Side-chain substitutions in a minibinder against a bacterial NadR/Ttd14 AAA domain

The target was a bacterial NadR/Ttd14 AAA domain-containing protein, of which the sequence used may represent a single domain. The binder was a 67-residue minibinder.

Target sequence: MLDKINKRVVLAGGPSTGKTSIINKLKSKNFCCFDEAAREILDKFKLKGLEFKNDPYEISNEIFIKRDIDYNKANLLKCKKNVVFYDRGIHEITAYLNSINMSSDYWNNLPKKYIYDLIFIFNPWEEIYTKDENRIENFSDAKKISPFIHRVYEESGINLIEVPNIGINERINFILKNT

Starting binder sequence: MKKITLKELAEIAKKNDPKLAEYAAWFLESLYNDGLEDEIVDYEKGMEFLKKQAKKYEELKKKFAKQ

Structure prediction before any mutation:
């Protein structure tokens, strides 16, 4: 019996949304959490002299492989409360490609094979990004990607819940009550 | 039923089955990244999972090469 026994819950959102702190807190509470795929893959490509904007399909393929592993390995695990939290989902690969005008029929259709149970969307937190040029650029990038992330999950038909911009413990409680 | 840690399962597949080696390496890296390497599974069900996913992985690689 390796049929689905865990609810697949995605924590969706771009950079500068506070998701990492939420993931770390959930891990400290012994929940199954699958980390973002992209950092290690981007570091690997950077060592080869490649960056995402220069090789989006090659990098997207490797991020997809990691997220496909994470999607399917949930069927091997006995997780607390029968739930697994994903730091981003497969659909966000398509969102990012769309955001840089690199859409394709392949990437538009591939996520349809992946059915998460619940999506929590983290929005950029505007009130904390007013002070320096690097923060403004990072917030601008987060604002650019956010509507594409919303669109891919809305089009999926999966239940979608926005996380309020409140403190870390309150966000944890909100997520756990709604999971 | 033989129980095994996920890391032992992946290491056996990586080392002893050439058809599984590349996928098992990805899987092992994923386990360490998520702190799940010590989780316990049934050996036969776990190996069946890896064989199925490795076959799927090889099919995906062919599709990526055609892009």
């Amino acid at each position: 019996m390796l049929d689905k026994i865990n609810k697949r819950v995605v924590l969706a959102g771009g950079p500068s949304t506070g998701k990492t702190s939420i993931i770390n807190k959930l891990k400290s509470k012994n929940f199954c959490c699958f980390d973002e795929a992209a950092r290690e893959i981007l570091d690997k490509f950077k060592l080869k002299g490649l960056e995402f904007k220069n090789d989006p399909y090659e990098i997207s393929n490797e991020i997809f492989i990691k997220r496909d592993i994470d999607y399917n390995k949930a069927n091997l695990l006995k997780c607390k409360k029968n739930v697994v939290f994903y730091d981003r989902g497969i659909h966000e690969i398509t969102a990012y490609l769309n955001s840089i005008n690199m859409s394709s029929d392949y990437w538009n259709n591939l996520p349809k094979k992946y059915i998460y149970d619940l999506i929590f969307i983290f929005n950029p937190w505007e009130e904390i990004y007013t002070k320096d040029e690097n923060r403004i650029e990072n917030f601008s990038d987060a604002k650019k990607i956010s509507p594409f992330i919303h669109r891919v999950y809305e089009e999926s038909g999966i239940n979608l819940i926005e996380v309020p911009n409140i403190g870390i413990n309150e966000r944890i409680n909100f997520i756990l009550k709604n999971t | 039923m033989k129980k095994i840690t996920l890391k032992e399962l992946a290491e056996i597949a990586k080392k002893n089955d050439p058809k599984l080696a590349e996928y098992a390496a990805w899987f092992l890296e994923s386990l360490y990244n998520d702190g799940l390497e010590d989780e316990i599974v049934d050996y036969e069900k776990g190996m069946e999972f890896l064989k199925k996913q490795a076959k799927k992985y090889e099919e995906l690689k062919k599709k990526f090469a055609k892009q």

The site was largely helical. It comprised the target stretch from N61 to L76, where nonpolar residues (F64, I65, I69, L76) were interspersed with charged ones (E62, K66, D68, D70, K73), together with a loop from C33 to E36, the nearby E40, and a patch around Y106 and W107. The binder met this surface mainly through its second and third helices.

All structures and binding outcomes reported here were computed, and none was measured. A script chose each mutation and applied it to the best design so far, termed the template.

1. N33->H was predicted to bind more strongly than the starting design. In the second helix of the binder, N33 had formed a hydrogen bond to target E40, whereas the histidine lay against target D35. Binder L36 also gained contact with target K73 and L77, while binder V41 lost target L76. The imidazole ring offers a broader surface than an amide and remains polar, which may have suited this acidic part of the site. The variant became the template.

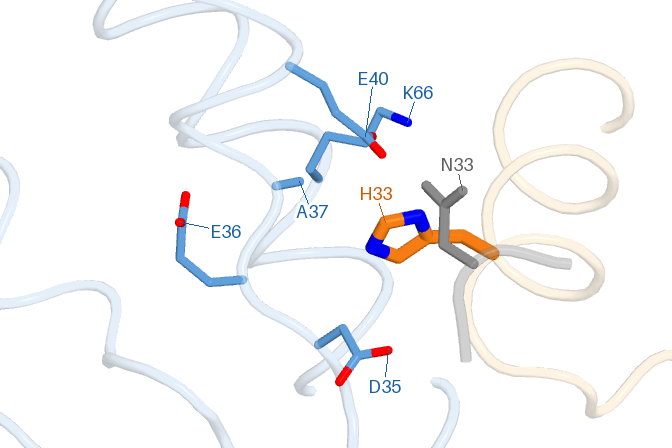
Binder mutation N33->H near target D35, E36, E40 and K66, with the old side chain in gray, the new one in orange and target residues in blue. The close-ups each come from a single predicted structure, whose polar contacts are dashed; the text counts only contacts that most of the models share.

2. For the binder in complex with the target, Q67->H was predicted to be a strongly affinity-reducing change. Q67, the C-terminal residue of the binder, had hydrogen-bonded to target N61 and W107 while resting against Y106. Histidine kept only the Y106 contact. Elsewhere, binder H33 gained target E40, but binder W26 lost target K66 and binder L36 lost target K73 and L77. The flexible glutamine amide can both donate and accept hydrogen bonds, and the stiffer ring probably could not reach the same partners. Q67 was retained.

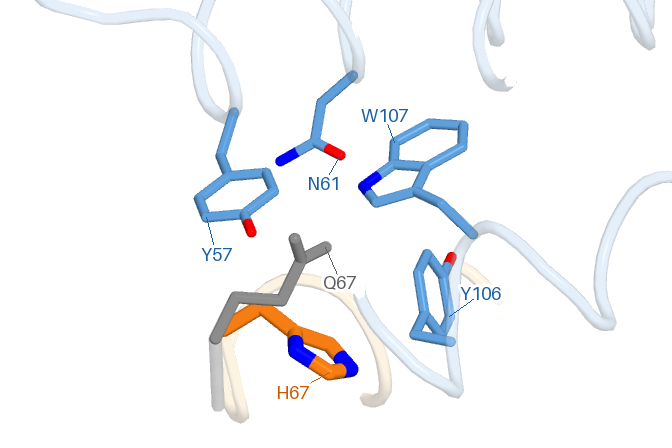
Binder mutation Q67->H with target Y57, N61, Y106 and W107.

3. Computed for L36->Q was tighter binding to the target. This leucine, in the loop after the second helix of the binder, had touched target F34, K73 and L77. Glutamine stayed against F34, gave up L77 and formed a hydrogen bond to K73. Binder F27 gained contact with target I69 and K73, and binder S30 with target K66, while binder W26 lost target K66 and I69. A side chain with a nonpolar stem and a polar tip seemed better suited to a position between an aromatic ring and a lysine. The mutation was carried forward alongside H33.

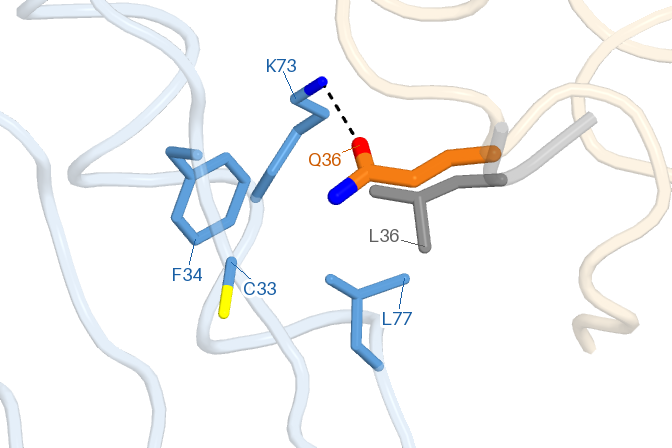
Binder mutation L36->Q with target C33, F34, K73 and L77.

4. The S30->A variant was predicted to be a weaker binder than the template. S30, in the second helix of the binder, had hydrogen-bonded to target D70 and K73 and lain against K66 and I69. Alanine preserved the packing but none of the hydrogen bonds, and the salt bridge from binder D34 to target K73 also disappeared. New contacts from binder L31 to target K73 and from binder V41 to target L76 did not compensate. The hydroxyl thus appeared to help organize the polar network around target K73, and serine was kept.

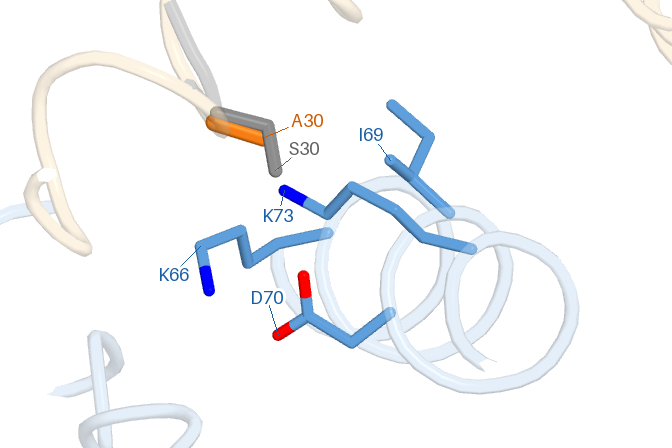
Binder mutation S30->A with target K66, I69, D70 and K73.

5. For F27->W against the template, the prediction was far weaker binding. F27 had projected from the second helix of the binder onto target I69, K73 and L76, a surface formed by aliphatic side chains and the stem of the lysine. The tryptophan variant could not be placed on the target with confidence, so its contacts could not be read. The larger indole may not have fitted the space occupied by the phenyl ring. The template was unchanged.

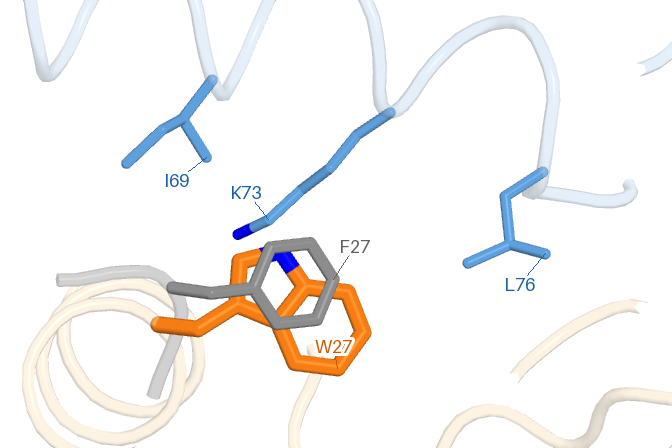
Binder mutation F27->W with target I69, K73 and L76.

6. In the modelled complex, K63->R was an affinity-neutral change. Near the end of the third helix of the binder, both lysine and arginine touched target Y106 and placed a positive charge close to target K113. Binder F64 lost its contact with target Y106, at no evident cost. The exchange preserved both the packing and the potential repulsion, which probably explained the similar result. K63 was kept.

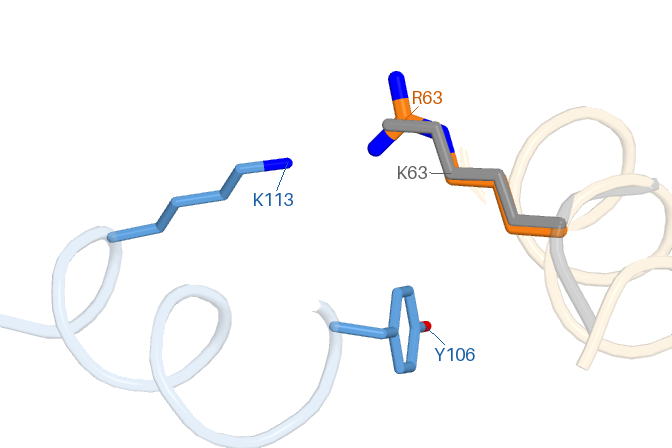
Binder mutation K63->R with target Y106 and K113.

7. The computation for L31->V gave essentially unaltered binding. L31, in the second helix of the binder, only grazed target K73, as did the shorter, branched valine. Contacts from binder S30 to target I69 and from binder Q36 to target F34 were lost without a clear penalty. Position 31 seemed to contribute little to the interface, and the mutation was not adopted.

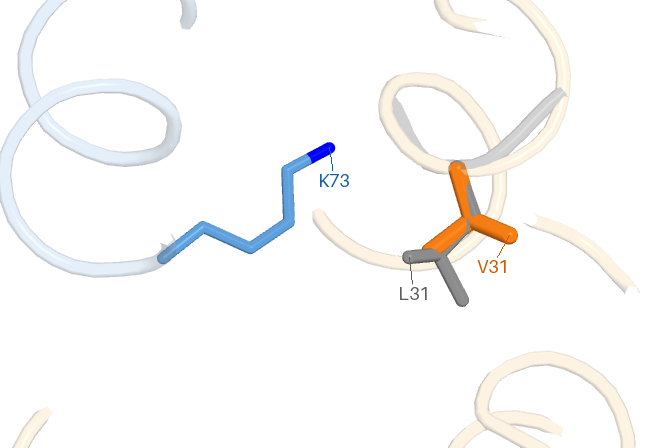
Binder mutation L31->V with target K73.

8. The H33->D variant was expected to bind more weakly than the template. In the current template, binder H33 lay against target D35, E40 and K66 and hydrogen-bonded to E40 and the backbone of E36. Aspartate retained only the K66 contact and brought a negative charge close to E40, while binder S30 lost target I69. Histidine had now outperformed both asparagine and aspartate, suggesting that this acidic region favored a larger side chain able to donate hydrogen bonds. H33 remained.

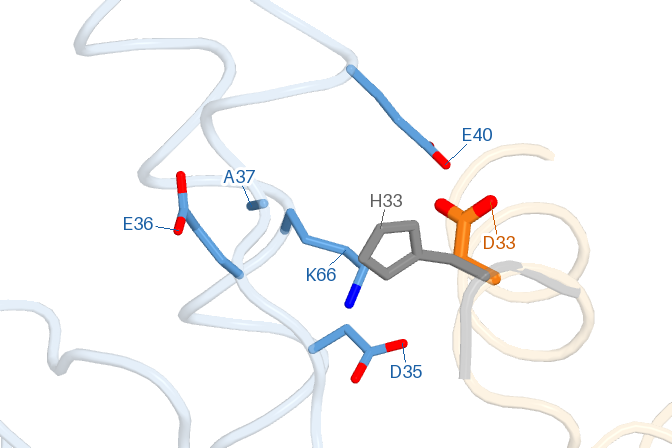
Binder mutation H33->D with target D35, E36, E40 and K66.

9. F64->H was predicted to be about equivalent to the template. Binder F64, at the end of the third helix, had rested against target N61, I65 and Y106, and histidine maintained only the N61 contact. The loss of packing might have been expected to matter, so the contacts did not readily explain the result. A flat aromatic ring, even a polar one, may have been sufficient here. Phenylalanine stayed in the template.

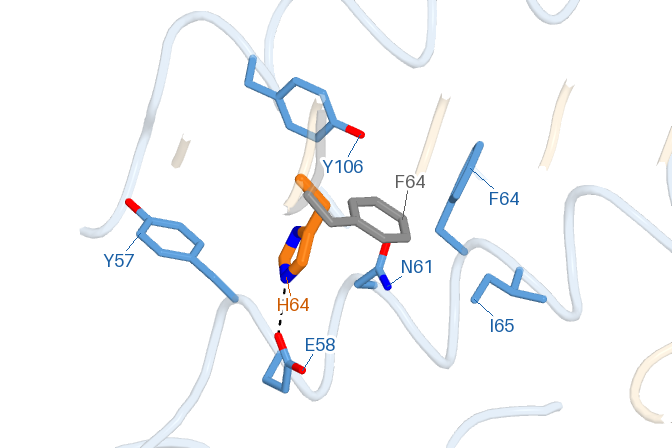
Binder mutation F64->H with target N61, F64, I65 and Y106.

10. For the complex, F27->M was predicted to reduce affinity greatly. Methionine still touched target I69 and K73 but no longer reached L76. Binder L6 gained contact with target L76 and binder W26 with target I69, while binder S30 lost the latter. Since both the bulkier tryptophan and the slimmer, flexible methionine fared badly, hydrophobicity alone was apparently insufficient, and the size and shape of the phenyl ring probably mattered. F27 was retained.

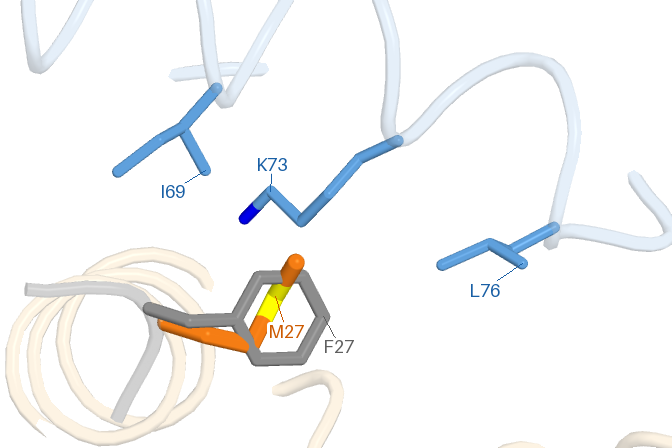
Binder mutation F27->M with target I69, K73 and L76.

11. Calculated for D34->Y was weaker binding to the target. D34, at the end of the second helix of the binder, had formed salt bridges with target K66 and K73, touched F34 and hydrogen-bonded to the backbone of D35, despite lying near the negative charges of D35 and D70. Tyrosine kept the F34 contact and the backbone bond, packed against D35 and D70 and hydrogen-bonded to D70, but could form no salt bridge. Several neighboring contacts shifted, with binder F27 and S30 both losing target I69. Pairing with the lysines seemed to be worth more than the added packing and the relief of repulsion, and D34 was kept.

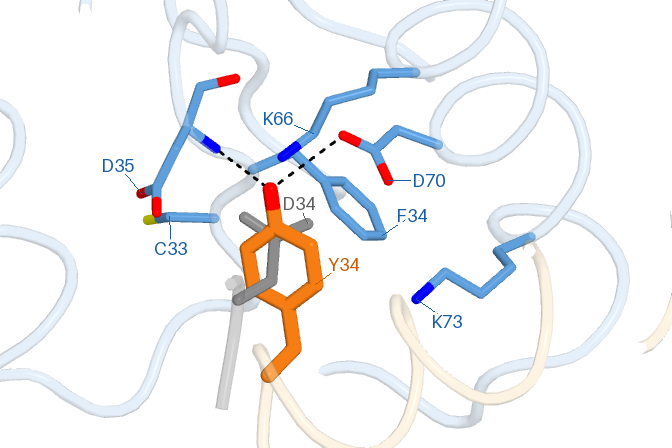
Binder mutation D34->Y with target F34, D35, K66, D70 and K73.

12. The E48->F variant was predicted to differ little from the template in binding. E48, in the third helix of the binder, lay at the margin of the interface and made only glancing contact with target M1. Phenylalanine did the same, so the added hydrophobic surface apparently found little to bury against. The mutation was not carried forward.

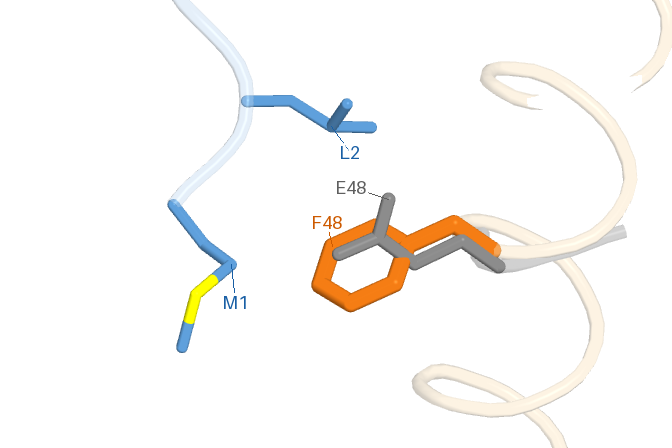
Binder mutation E48->F with target M1 and L2.

13. Relative to the template, D34->W was predicted to be much weaker. No reliable bound arrangement emerged for this variant, leaving its contacts unknown. Like tyrosine, tryptophan removed the charge that had paired with target K66 and K73, and its greater bulk may have been harder still to accommodate. Both results pointed to a preference for a small acidic residue at binder position 34, which remained aspartate.

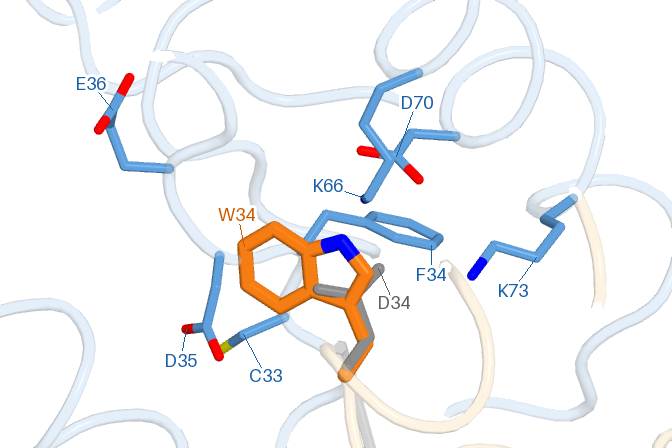
Binder mutation D34->W, with the variant laid onto the pose of the earlier design, near target F34, D35, K66, D70 and K73.

14. In the predicted complex, F64->Q was a strongly affinity-reducing change. Glutamine touched and hydrogen-bonded to target N61 but lost the contacts that phenylalanine had made with target I65 and Y106. Binder K63 also lost target Y106. Histidine had given up the same contacts at position 64 without penalty, so their loss alone could not account for the result. The absence of a ring, or the additional change at binder K63, may have made the difference. The template kept its phenylalanine.

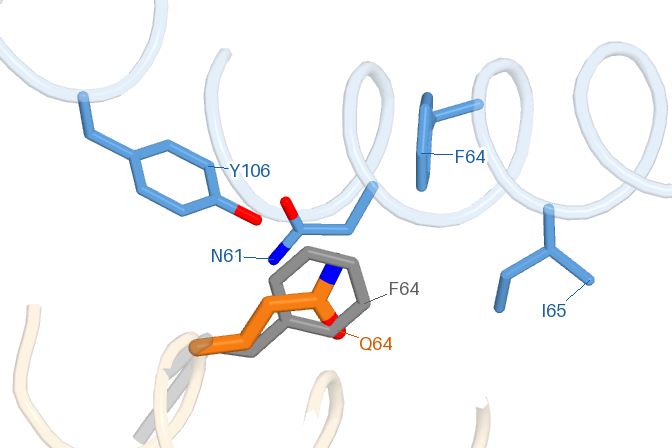
Binder mutation F64->Q with target N61, F64, I65 and Y106.

15. Computed for K56->N was practically unchanged binding. K56, in the third helix of the binder, had formed a salt bridge with target D68 in the starting design, but in the template it only brushed D68 and N72. The shorter, neutral asparagine made no persistent contact with the target. There was presumably little interaction left to lose, and K56 was kept.

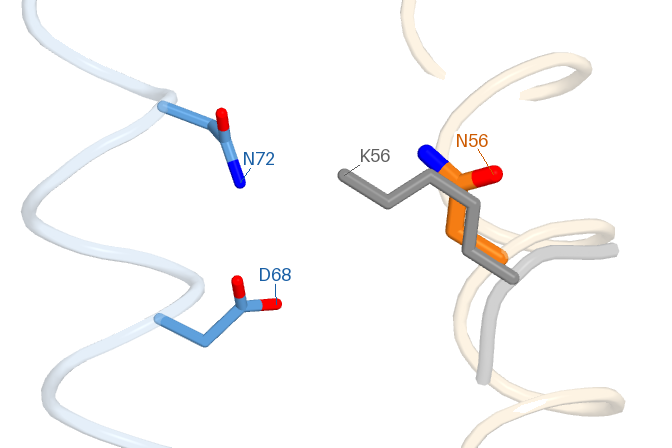
Binder mutation K56->N with target D68 and N72.

16. The W26->R variant was predicted to be a stronger binder than the template. W26, in the second helix of the binder, had lain against target E62 and I65. Arginine preserved the I65 contact and formed a salt bridge with E62, with no changes elsewhere. Its aliphatic stem could cover the isoleucine while its guanidinium group complemented the carboxylate, which probably suited this mixed surface better than an indole did. The mutation was adopted.

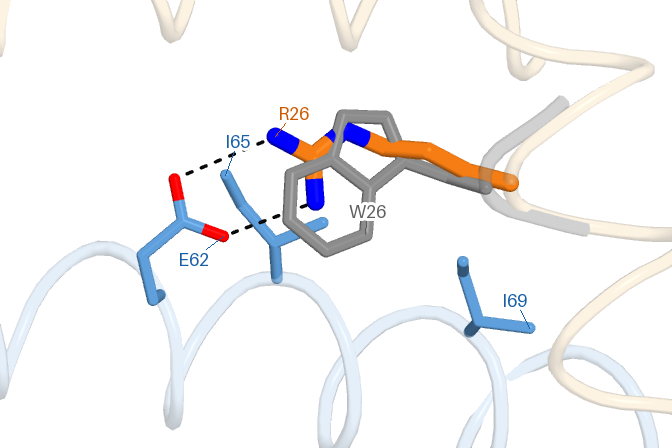
Binder mutation W26->R with target E62, I65 and I69.

The best design overall was W26->R/N33->H/L36->Q. It was predicted to bind far more strongly than the starting design, and its interface was modelled with confidence.

Final binder sequence: MKKITLKELAEIAKKNDPKLAEYAARFLESLYHDGQEDEIVDYEKGMEFLKKQAKKYEELKKKFAKQ

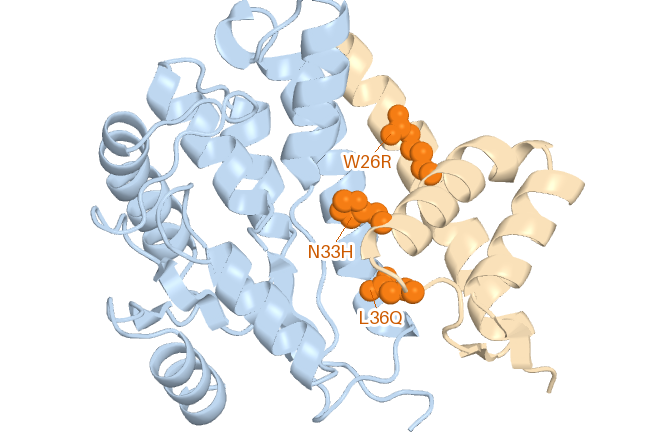
The final complex, with the target in pale blue, the binder in pale orange and the side chains changed by W26->R/N33->H/L36->Q as orange spheres.

Taken together, the predictions favored a closely fitting nonpolar contact surrounded by matched polar groups. Phenylalanine was preferred at binder position 27, against target I69, K73 and L76. Around target K66, D70 and K73, the binder was best served by a serine hydroxyl at 30, a small acid at 34 and a glutamine amide at 36. Histidine at binder position 33 suited the acidic region of target D35 and E40, and arginine at 26 paired with target E62. At the C-terminal end of the binder, the models favored an aromatic ring at 64 and glutamine at 67, the latter bonding to target N61 and W107. Binder Y23, F49, Q53, Y57 and L60 also contacted the target but were not varied.

The predictions disfavored tryptophan or methionine at binder position 27, loss of the hydroxyl at 30, a negative charge at 33, large aromatics at 34, glutamine at 64 and histidine at 67. The substitutions tested at binder positions 31, 48, 56 and 63 made little predicted difference.